Mutating a minibinder against U-scoloptoxin(01)-Tl1a

The lone tryptophan of U-scoloptoxin(01)-Tl1a, from Thereuopoda longicornis, lies in a site built mostly of strands, along with a tyrosine, a pair of adjacent methionines and a short glycine-proline loop. A 90-residue minibinder set against this surface was changed one mutation at a time, each step starting from the running best. All the structures and binding effects described here were computed, and none was measured in a laboratory.

Target sequence: VNTSNGDPGKDCSEKEEYLYDSSNCDIFYECDESLKPQRMMCGPGTGWNQDKLVCDFLTNIDCTRGGKVAPK

Starting binder: LLREFEEAIRVLREKLRRYVRILREREDIYSYFFRVEHGGRIFYIFVFFDEEGRLSFEIRRDDEEEALARIIVRDADKDADEVVRIILNQ

This is the structural model for those sequences.
């Protein structure tokens, strides 16, 4: 599966690459040294901002893709 | 405010590394997390400011929707001990 958005099955192309999750705004993936995506979670009140590569306030992200946000 | 945030992170790191395996640390906008492993389970410990601006820890297992605990940080040393205790009792 060749998606650029961090969905299951997406392969990392380099270490420390970041991928977003198409279903969960508070989930992102960090590629490890073995090029495996490691599932990470943003903290309360935040979601993953793929443009900035940080967990950011929900007001700064478009969380309509998956429709889910982290519980407060 | 930032001094208390940074001190809480430092204290928590020192306590965690004694008892659990720290897999990852990451700072984001006014938040920080530890991703740790203990007993074959992955936990997150978030250091953040709540809706009222209070410095807090939140402990969450990566495979559960509900947090195990949320602690308002009043004494970083004592409160970090409590974080460790919660993880070790899982």
């Amino acid at each position: 599966v060749n998606t650029s958005n961090g969905d299951p099955g997406k392969d990392c192309s380099e270490k420390e690459e970041y991928l977003y999750d198409s279903s969960n705004c508070d989930i992102f993936y960090e590629c490890d040294e073995s090029l495996k995506p490691q599932r990470m979670m943003c903290g309360p009140g935040t979601g993953w901002n793929q443009d900035k590569l940080v967990c950011d306030f929900l007001t700064n992200i478009d969380c309509t893709r998956g429709g889910k946000v982290a519980p407060k | 405010l930032l001094r208390e945030f940074e001190e809480a992170i430092r204290v928590l790191r020192e306590k965690l590394r004694r008892y659990v395996r720290i897999l990852r640390e990451r700072e984001d906008i006014y938040s920080y997390f530890f991703r740790v492993e203990h007993g074959g389970r992955i936990f997150y410990i978030f250091v953040f400011f709540d809706e009222e601006g209070r410095l807090s820890f939140e402990i969450r297992r990566d495979d559960e929707e509900e947090a195990l605990a949320r602690i308002i940080v009043r004494d970083a040393d004592k409160d970090a001990d409590e974080v460790v205790r919660i993880i070790l009792n899982q």

In the starting model, the binder's first strand and adjoining loop reached the target's Tyr18, Phe28, Glu30, Trp48 and the stretch from Leu53 to Phe57. Its third and fourth strands covered the target segment from Arg39 to Pro44.

Swapping in R60V, on the fourth strand, was predicted to leave an equally good binder. Valine lay against the target's Met41 as arginine had, suggesting that this contact needed no charge. The starting design remained the running best.

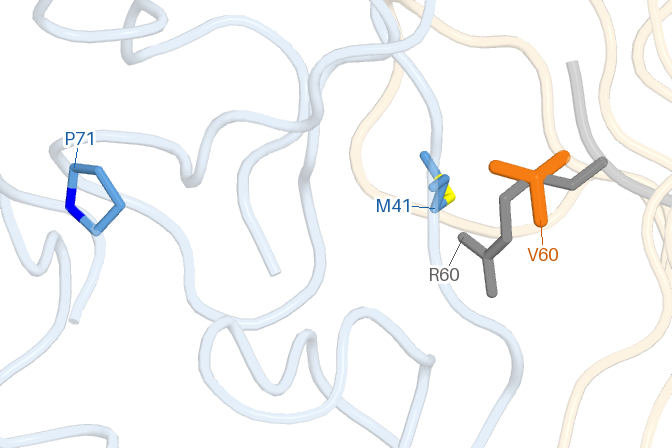
R60V beside target Met41 and Pro71, with the old side chain in gray, the new one in orange and target residues in blue. In every panel, a dashed line is a polar contact in that particular model; the text follows the consensus of the predictions, so the two can differ.

With I29P, in the loop after the first strand, the modelled interaction benefited. Isoleucine had touched the target's Val54, Asp56 and Phe57. Proline kept only Val54, while the binder's neighbouring Tyr30 settled onto Asp56. Proline restricts the backbone, so the gain may have come from the shape of the loop. I29P was carried forward.

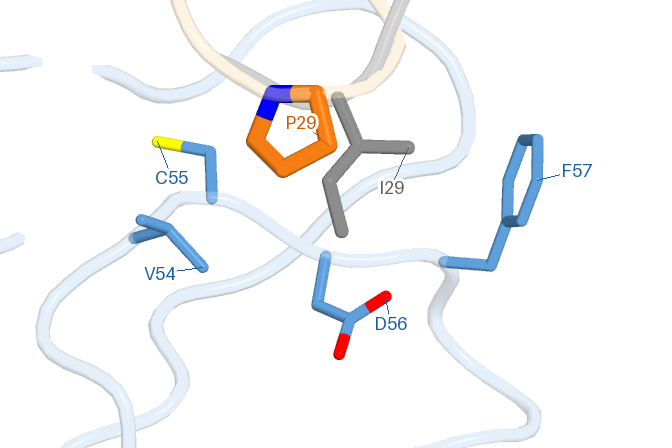
I29P with target Val54, Cys55, Asp56 and Phe57.

Predicted binding strength for Y44L, on the third strand, was lower than for the running best. Tyrosine had rested on the target's Met40 and Met41 and hydrogen-bonded to the backbone of Arg39 and Met41. Leucine held no lasting contact, so being hydrophobic was apparently not enough, and the mutation was dropped.

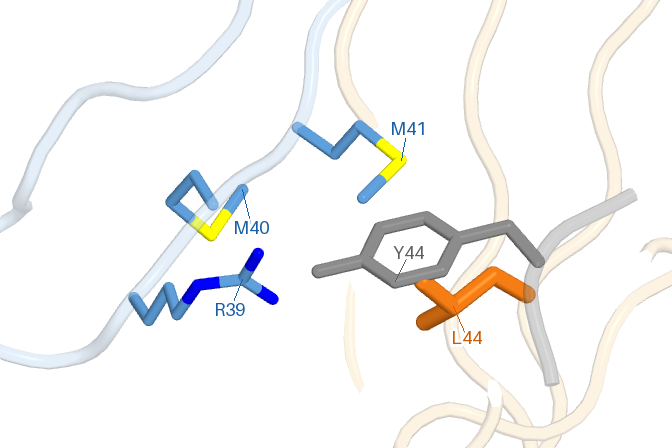
Y44L with target Arg39, Met40 and Met41.

Following R70I, on the fifth strand, the target was expected to be bound about as well as before. Arginine had only grazed the target's Pro44 and Lys72, and isoleucine made no stable contact, so there was probably little to lose. Arginine stayed.

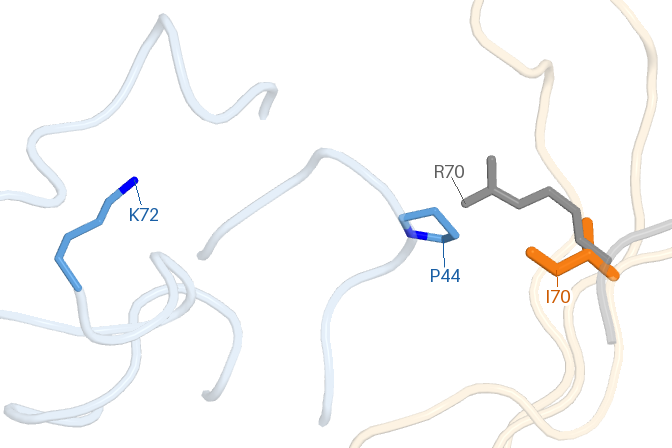
R70I with target Pro44 and Lys72.

Putting P29Y into the loop gave a weaker predicted binder. Tyrosine kept the target's Val54 and added Asp56, but the binder's Tyr30 lost Asp56, and its Arg26 came away from the target's Phe28 and Trp48. The ring may have gained its contact at its neighbours' expense. Proline was retained.

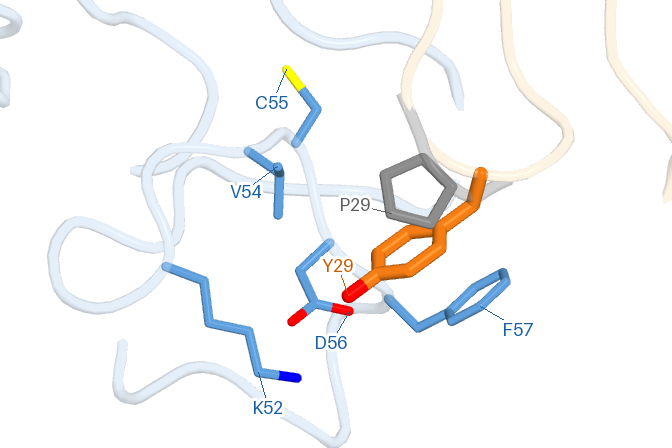
P29Y with target Lys52, Val54, Asp56 and Phe57.

The computed interaction was essentially unaffected by Y30F, one position along. Phenylalanine lay against the target's Asp56 and Phe57 just as tyrosine had, which suggested that the hydroxyl contributed little. The running best was unchanged.

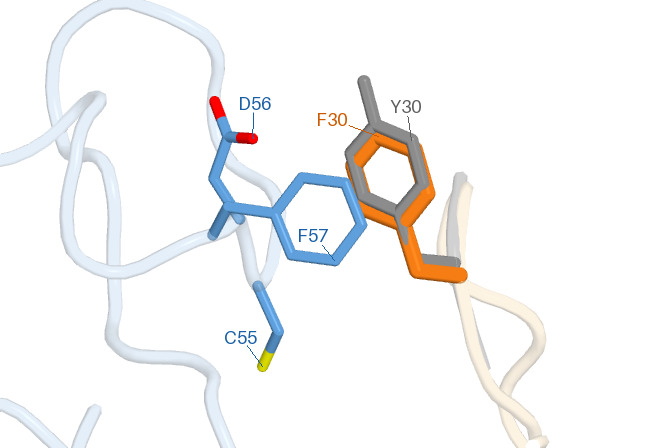
Y30F with target Cys55, Asp56 and Phe57.

Modelled binding strength for Y30Q also seemed level with the running best. Glutamine kept the target's Phe57 and gave up Asp56, while the binder's Glu51 and Arg70 picked up the target's Lys72. A ring appeared dispensable here, though tyrosine stayed.

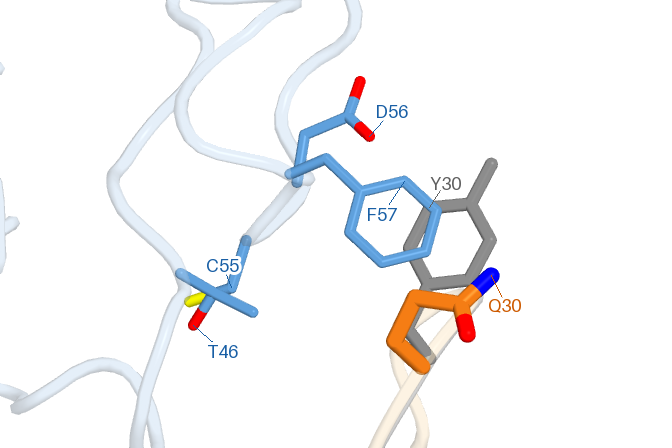
Y30Q with target Thr46, Cys55, Asp56 and Phe57.

Following R35K, on the second strand, the target was predicted to be bound better. Arginine had leaned on the target's Met40, whereas lysine hydrogen-bonded to the backbone of Arg39. The binder's Phe33 now reached Met40, although its Tyr44 lost the bond to the target's Met41 backbone. The slimmer lysine may have both supplied a well-placed donor and left room for the ring. R35K joined I29P in the running best.

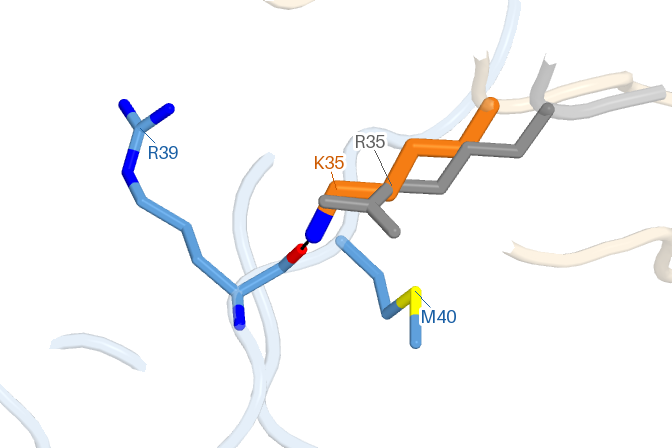
R35K with target Arg39 and Met40.

The next step, R24Y on the first strand, left an equally good binder in the prediction. Arginine's salt bridge to the target's Glu30 gave way to a hydrogen bond and packing with the same residue, and contact with Met40 survived. This looked like an even trade, and it was not adopted.

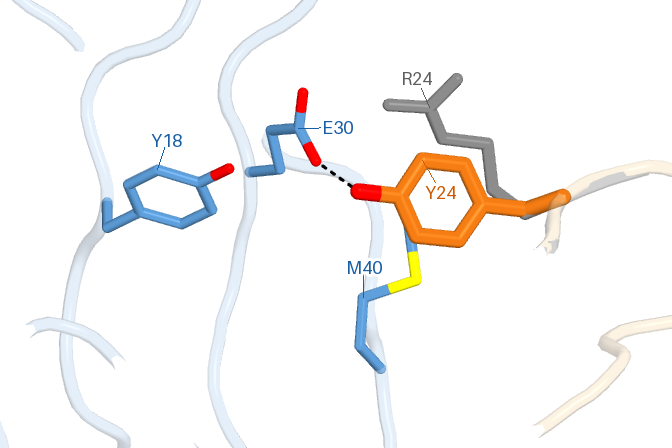
R24Y with target Tyr18, Glu30 and Met40.

With R26V, further along that strand, the predicted interaction suffered badly. Arginine had stretched across the target's Phe28 and Trp48 and hydrogen-bonded to Tyr18 and the backbone of Leu53. Valine merely brushed Met40. Arginine's long chain and flat, charged tip suit an aromatic surface edged with acceptors, and valine presumably lacked both the reach and the chemistry. Arg26 was kept.

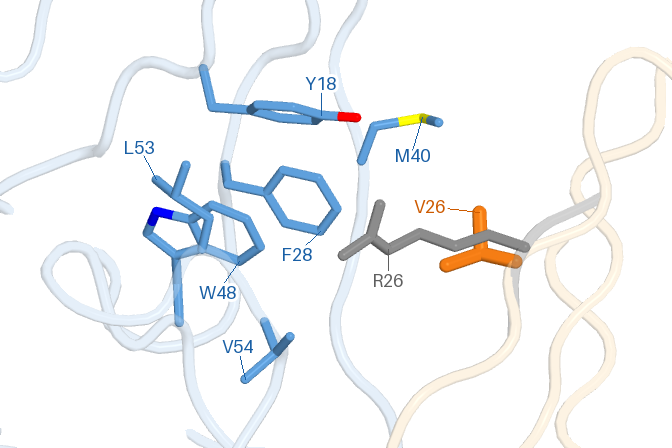
R26V with target Tyr18, Phe28, Met40, Trp48 and Leu53.

Computed binding strength for S31R, on the second strand, was far lower than for the running best. Serine had scarcely met the target's Gly43. Arginine reached Thr46 and Phe57 and bonded to the backbone of Cys55, but the binder's Tyr30 lost the target's Asp56 and Phe57. Despite its new contacts, the long side chain probably crowded this part of the interface, and it was discarded.

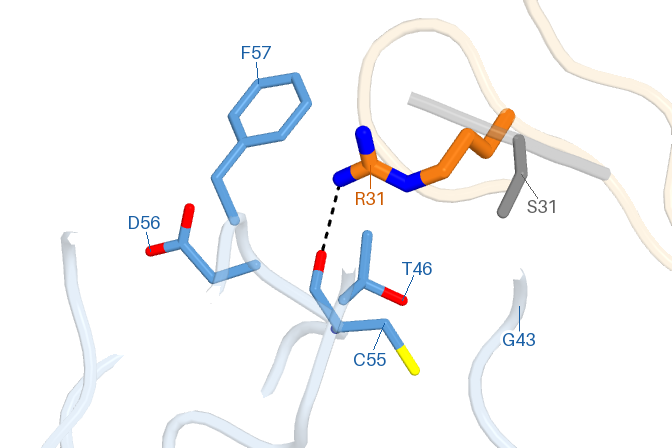
S31R with target Gly43, Thr46, Cys55 and Phe57.

Following D28Y, on the first strand, the target was expected to be bound as well as by the running best. Aspartate had touched the target's Cys55 and bonded to its backbone. Tyrosine spread over Phe28, Met41, Cys42 and Cys55 and bonded to the Met41 backbone. The binder shifted on the target, and its Arg26 exchanged the target's Tyr18, Phe28 and Leu53 for a salt bridge with Glu30. Gains and losses seemed to cancel, and aspartate stayed.

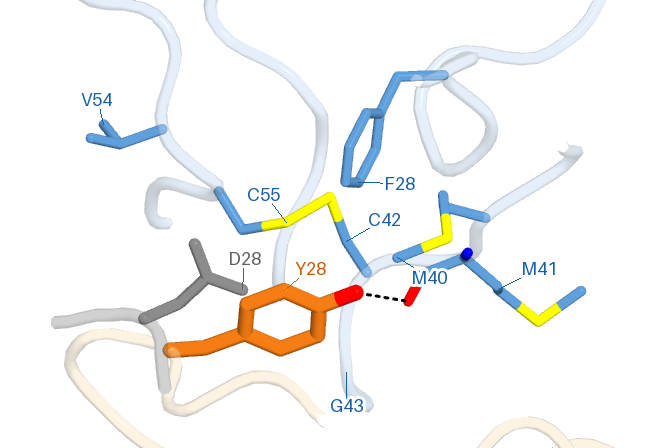
D28Y with target Phe28, Met41, Cys42 and Cys55.

Swapping in P29M left the binder about equally good in the model. Methionine touched the target's Val54 as proline did. The binder's Arg26 lost its hydrogen bonds, perhaps offset by gains such as a salt bridge from binder Glu51 to target Lys72. Proline stayed, but since a flexible residue matched it, rigidity could not be the whole explanation at this position.

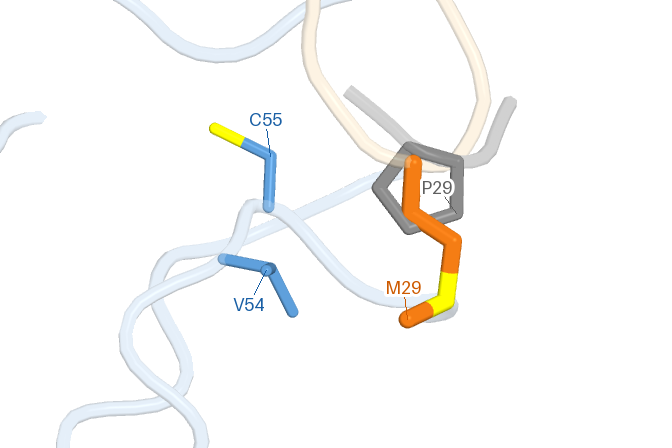
P29M with target Val54 and Cys55.

The modelled interaction suffered with S31L. Leucine pressed against the target's Gly43, and the binder's Arg26 lost contact with the target's Phe28. A charged and a nonpolar replacement had now both done worse than serine, pointing to size as the likely problem. Serine was retained.

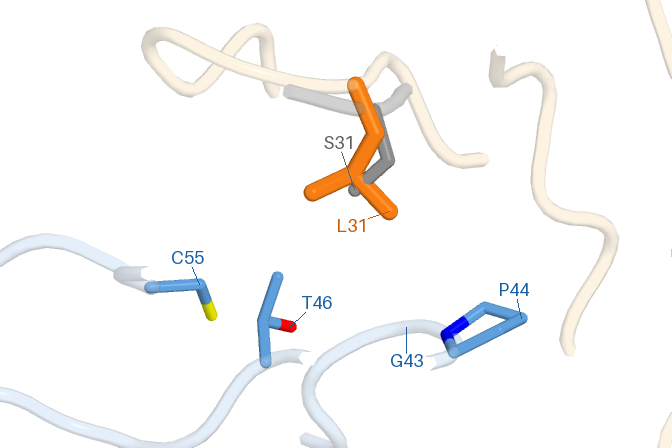
S31L with target Gly43, Pro44, Thr46 and Cys55.

Predicted binding strength for D62Y, in the loop after the fourth strand, was level with the running best. Aspartate had only skimmed the target's Arg39 and Met41. Tyrosine lay against Arg39 and bonded to it through its own backbone, but the binder's Tyr44 lost the target's Met40, possibly cancelling the gain. The mutation was not kept.

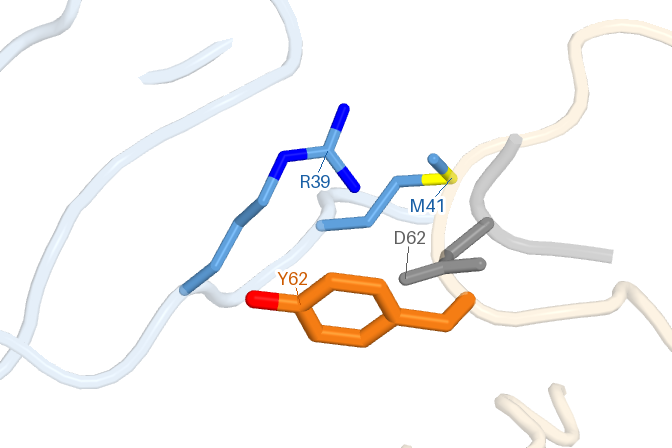
D62Y with target Arg39 and Met41.

Following F46N, on the third strand, the target was predicted to be bound worse. Phenylalanine had covered the target from Met41 through Pro44. Asparagine bonded to the Gly43 backbone but covered only Gly43 and Pro44, and the binder's Tyr44 lost its hold on the target's Arg39 and Met40. A hydrogen bond was apparently poor compensation for a broad nonpolar face, and phenylalanine stayed.

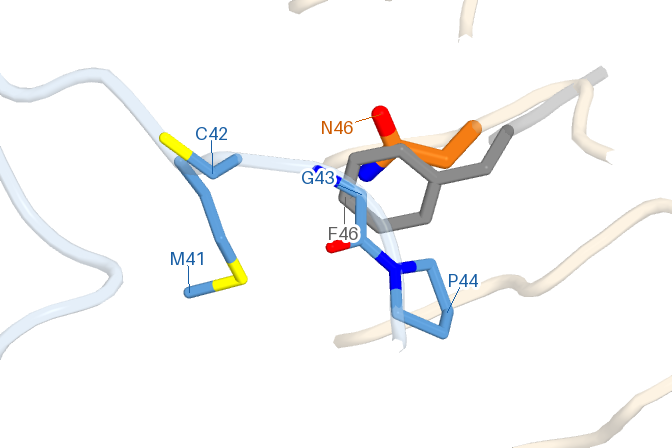
F46N with target Met41, Cys42, Gly43 and Pro44.

Introducing R60Y gave a weaker computed binder, and it was set aside. Tyrosine touched the target's Met41, as both arginine and valine had, and nothing was lost elsewhere. The contacts did not explain this result.

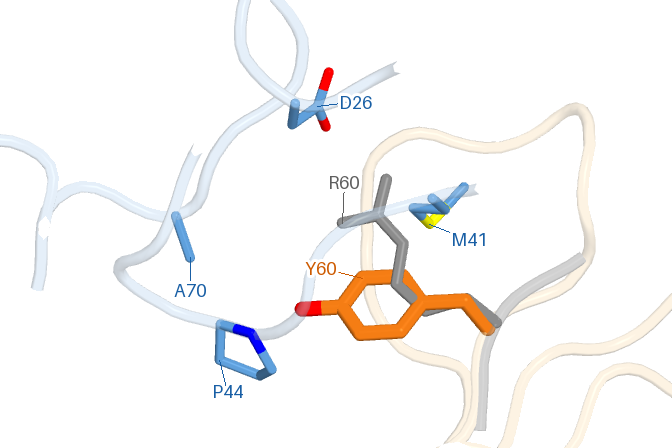
R60Y with target Asp26, Met41, Pro44 and Ala70.

With Y44F, the predicted interaction benefited. Phenylalanine gave up the hydrogen bond to the target's Arg39 backbone but stayed on Met40 and Met41, and the backbone of the binder's Asp62 gained a bond to Arg39. Taken with the leucine result, this suggested that the useful part of tyrosine was its ring, a good partner for methionine sulfur. Y44F was carried forward.

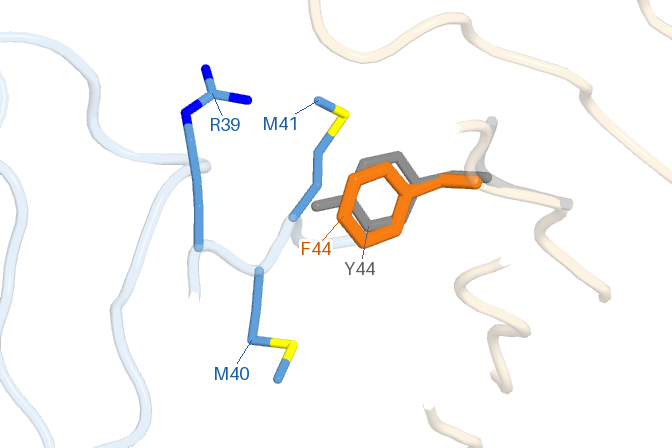
Y44F with target Arg39, Met40 and Met41.

The overall best design combined I29P, R35K and Y44F. It was predicted to bind far better than the starting design, although confidence in its modelled interface was only moderate.

Final binder: LLREFEEAIRVLREKLRRYVRILREREDPYSYFFKVEHGGRIFFIFVFFDEEGRLSFEIRRDDEEEALARIIVRDADKDADEVVRIILNQ

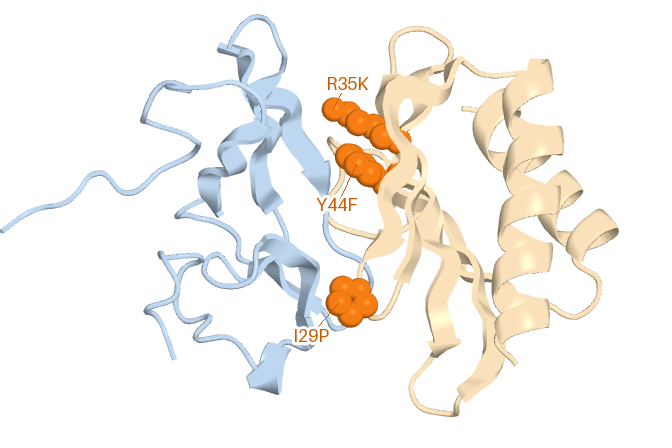
The whole final complex, with the target in pale blue, the binder in pale orange and the side chains changed by I29P, R35K and Y44F as orange spheres.

The predictions favored a binder anchored on two patches of this target. On one, the binder's Arg26 lay across the target's Phe28 and Trp48, with hydrogen bonds to Tyr18 and the Leu53 backbone. On the other, phenylalanines at binder positions 44 and 46 covered the target from Met40 to Pro44. Around these anchors, the models preferred lysine at binder position 35, bonded to the target's Arg39 backbone, and proline or methionine at 29, against the target's Val54.

Binder positions 24, 28, 30, 62 and 70 tolerated the replacements tried, and extra contacts there brought no clear predicted gain. The changes to avoid, by these predictions, were shortening the binder's Arg26, removing the ring at 44 or 46, placing tyrosine at 29 or 60, and putting a bulky side chain at 31, where a small serine fared best beside the target's Gly43.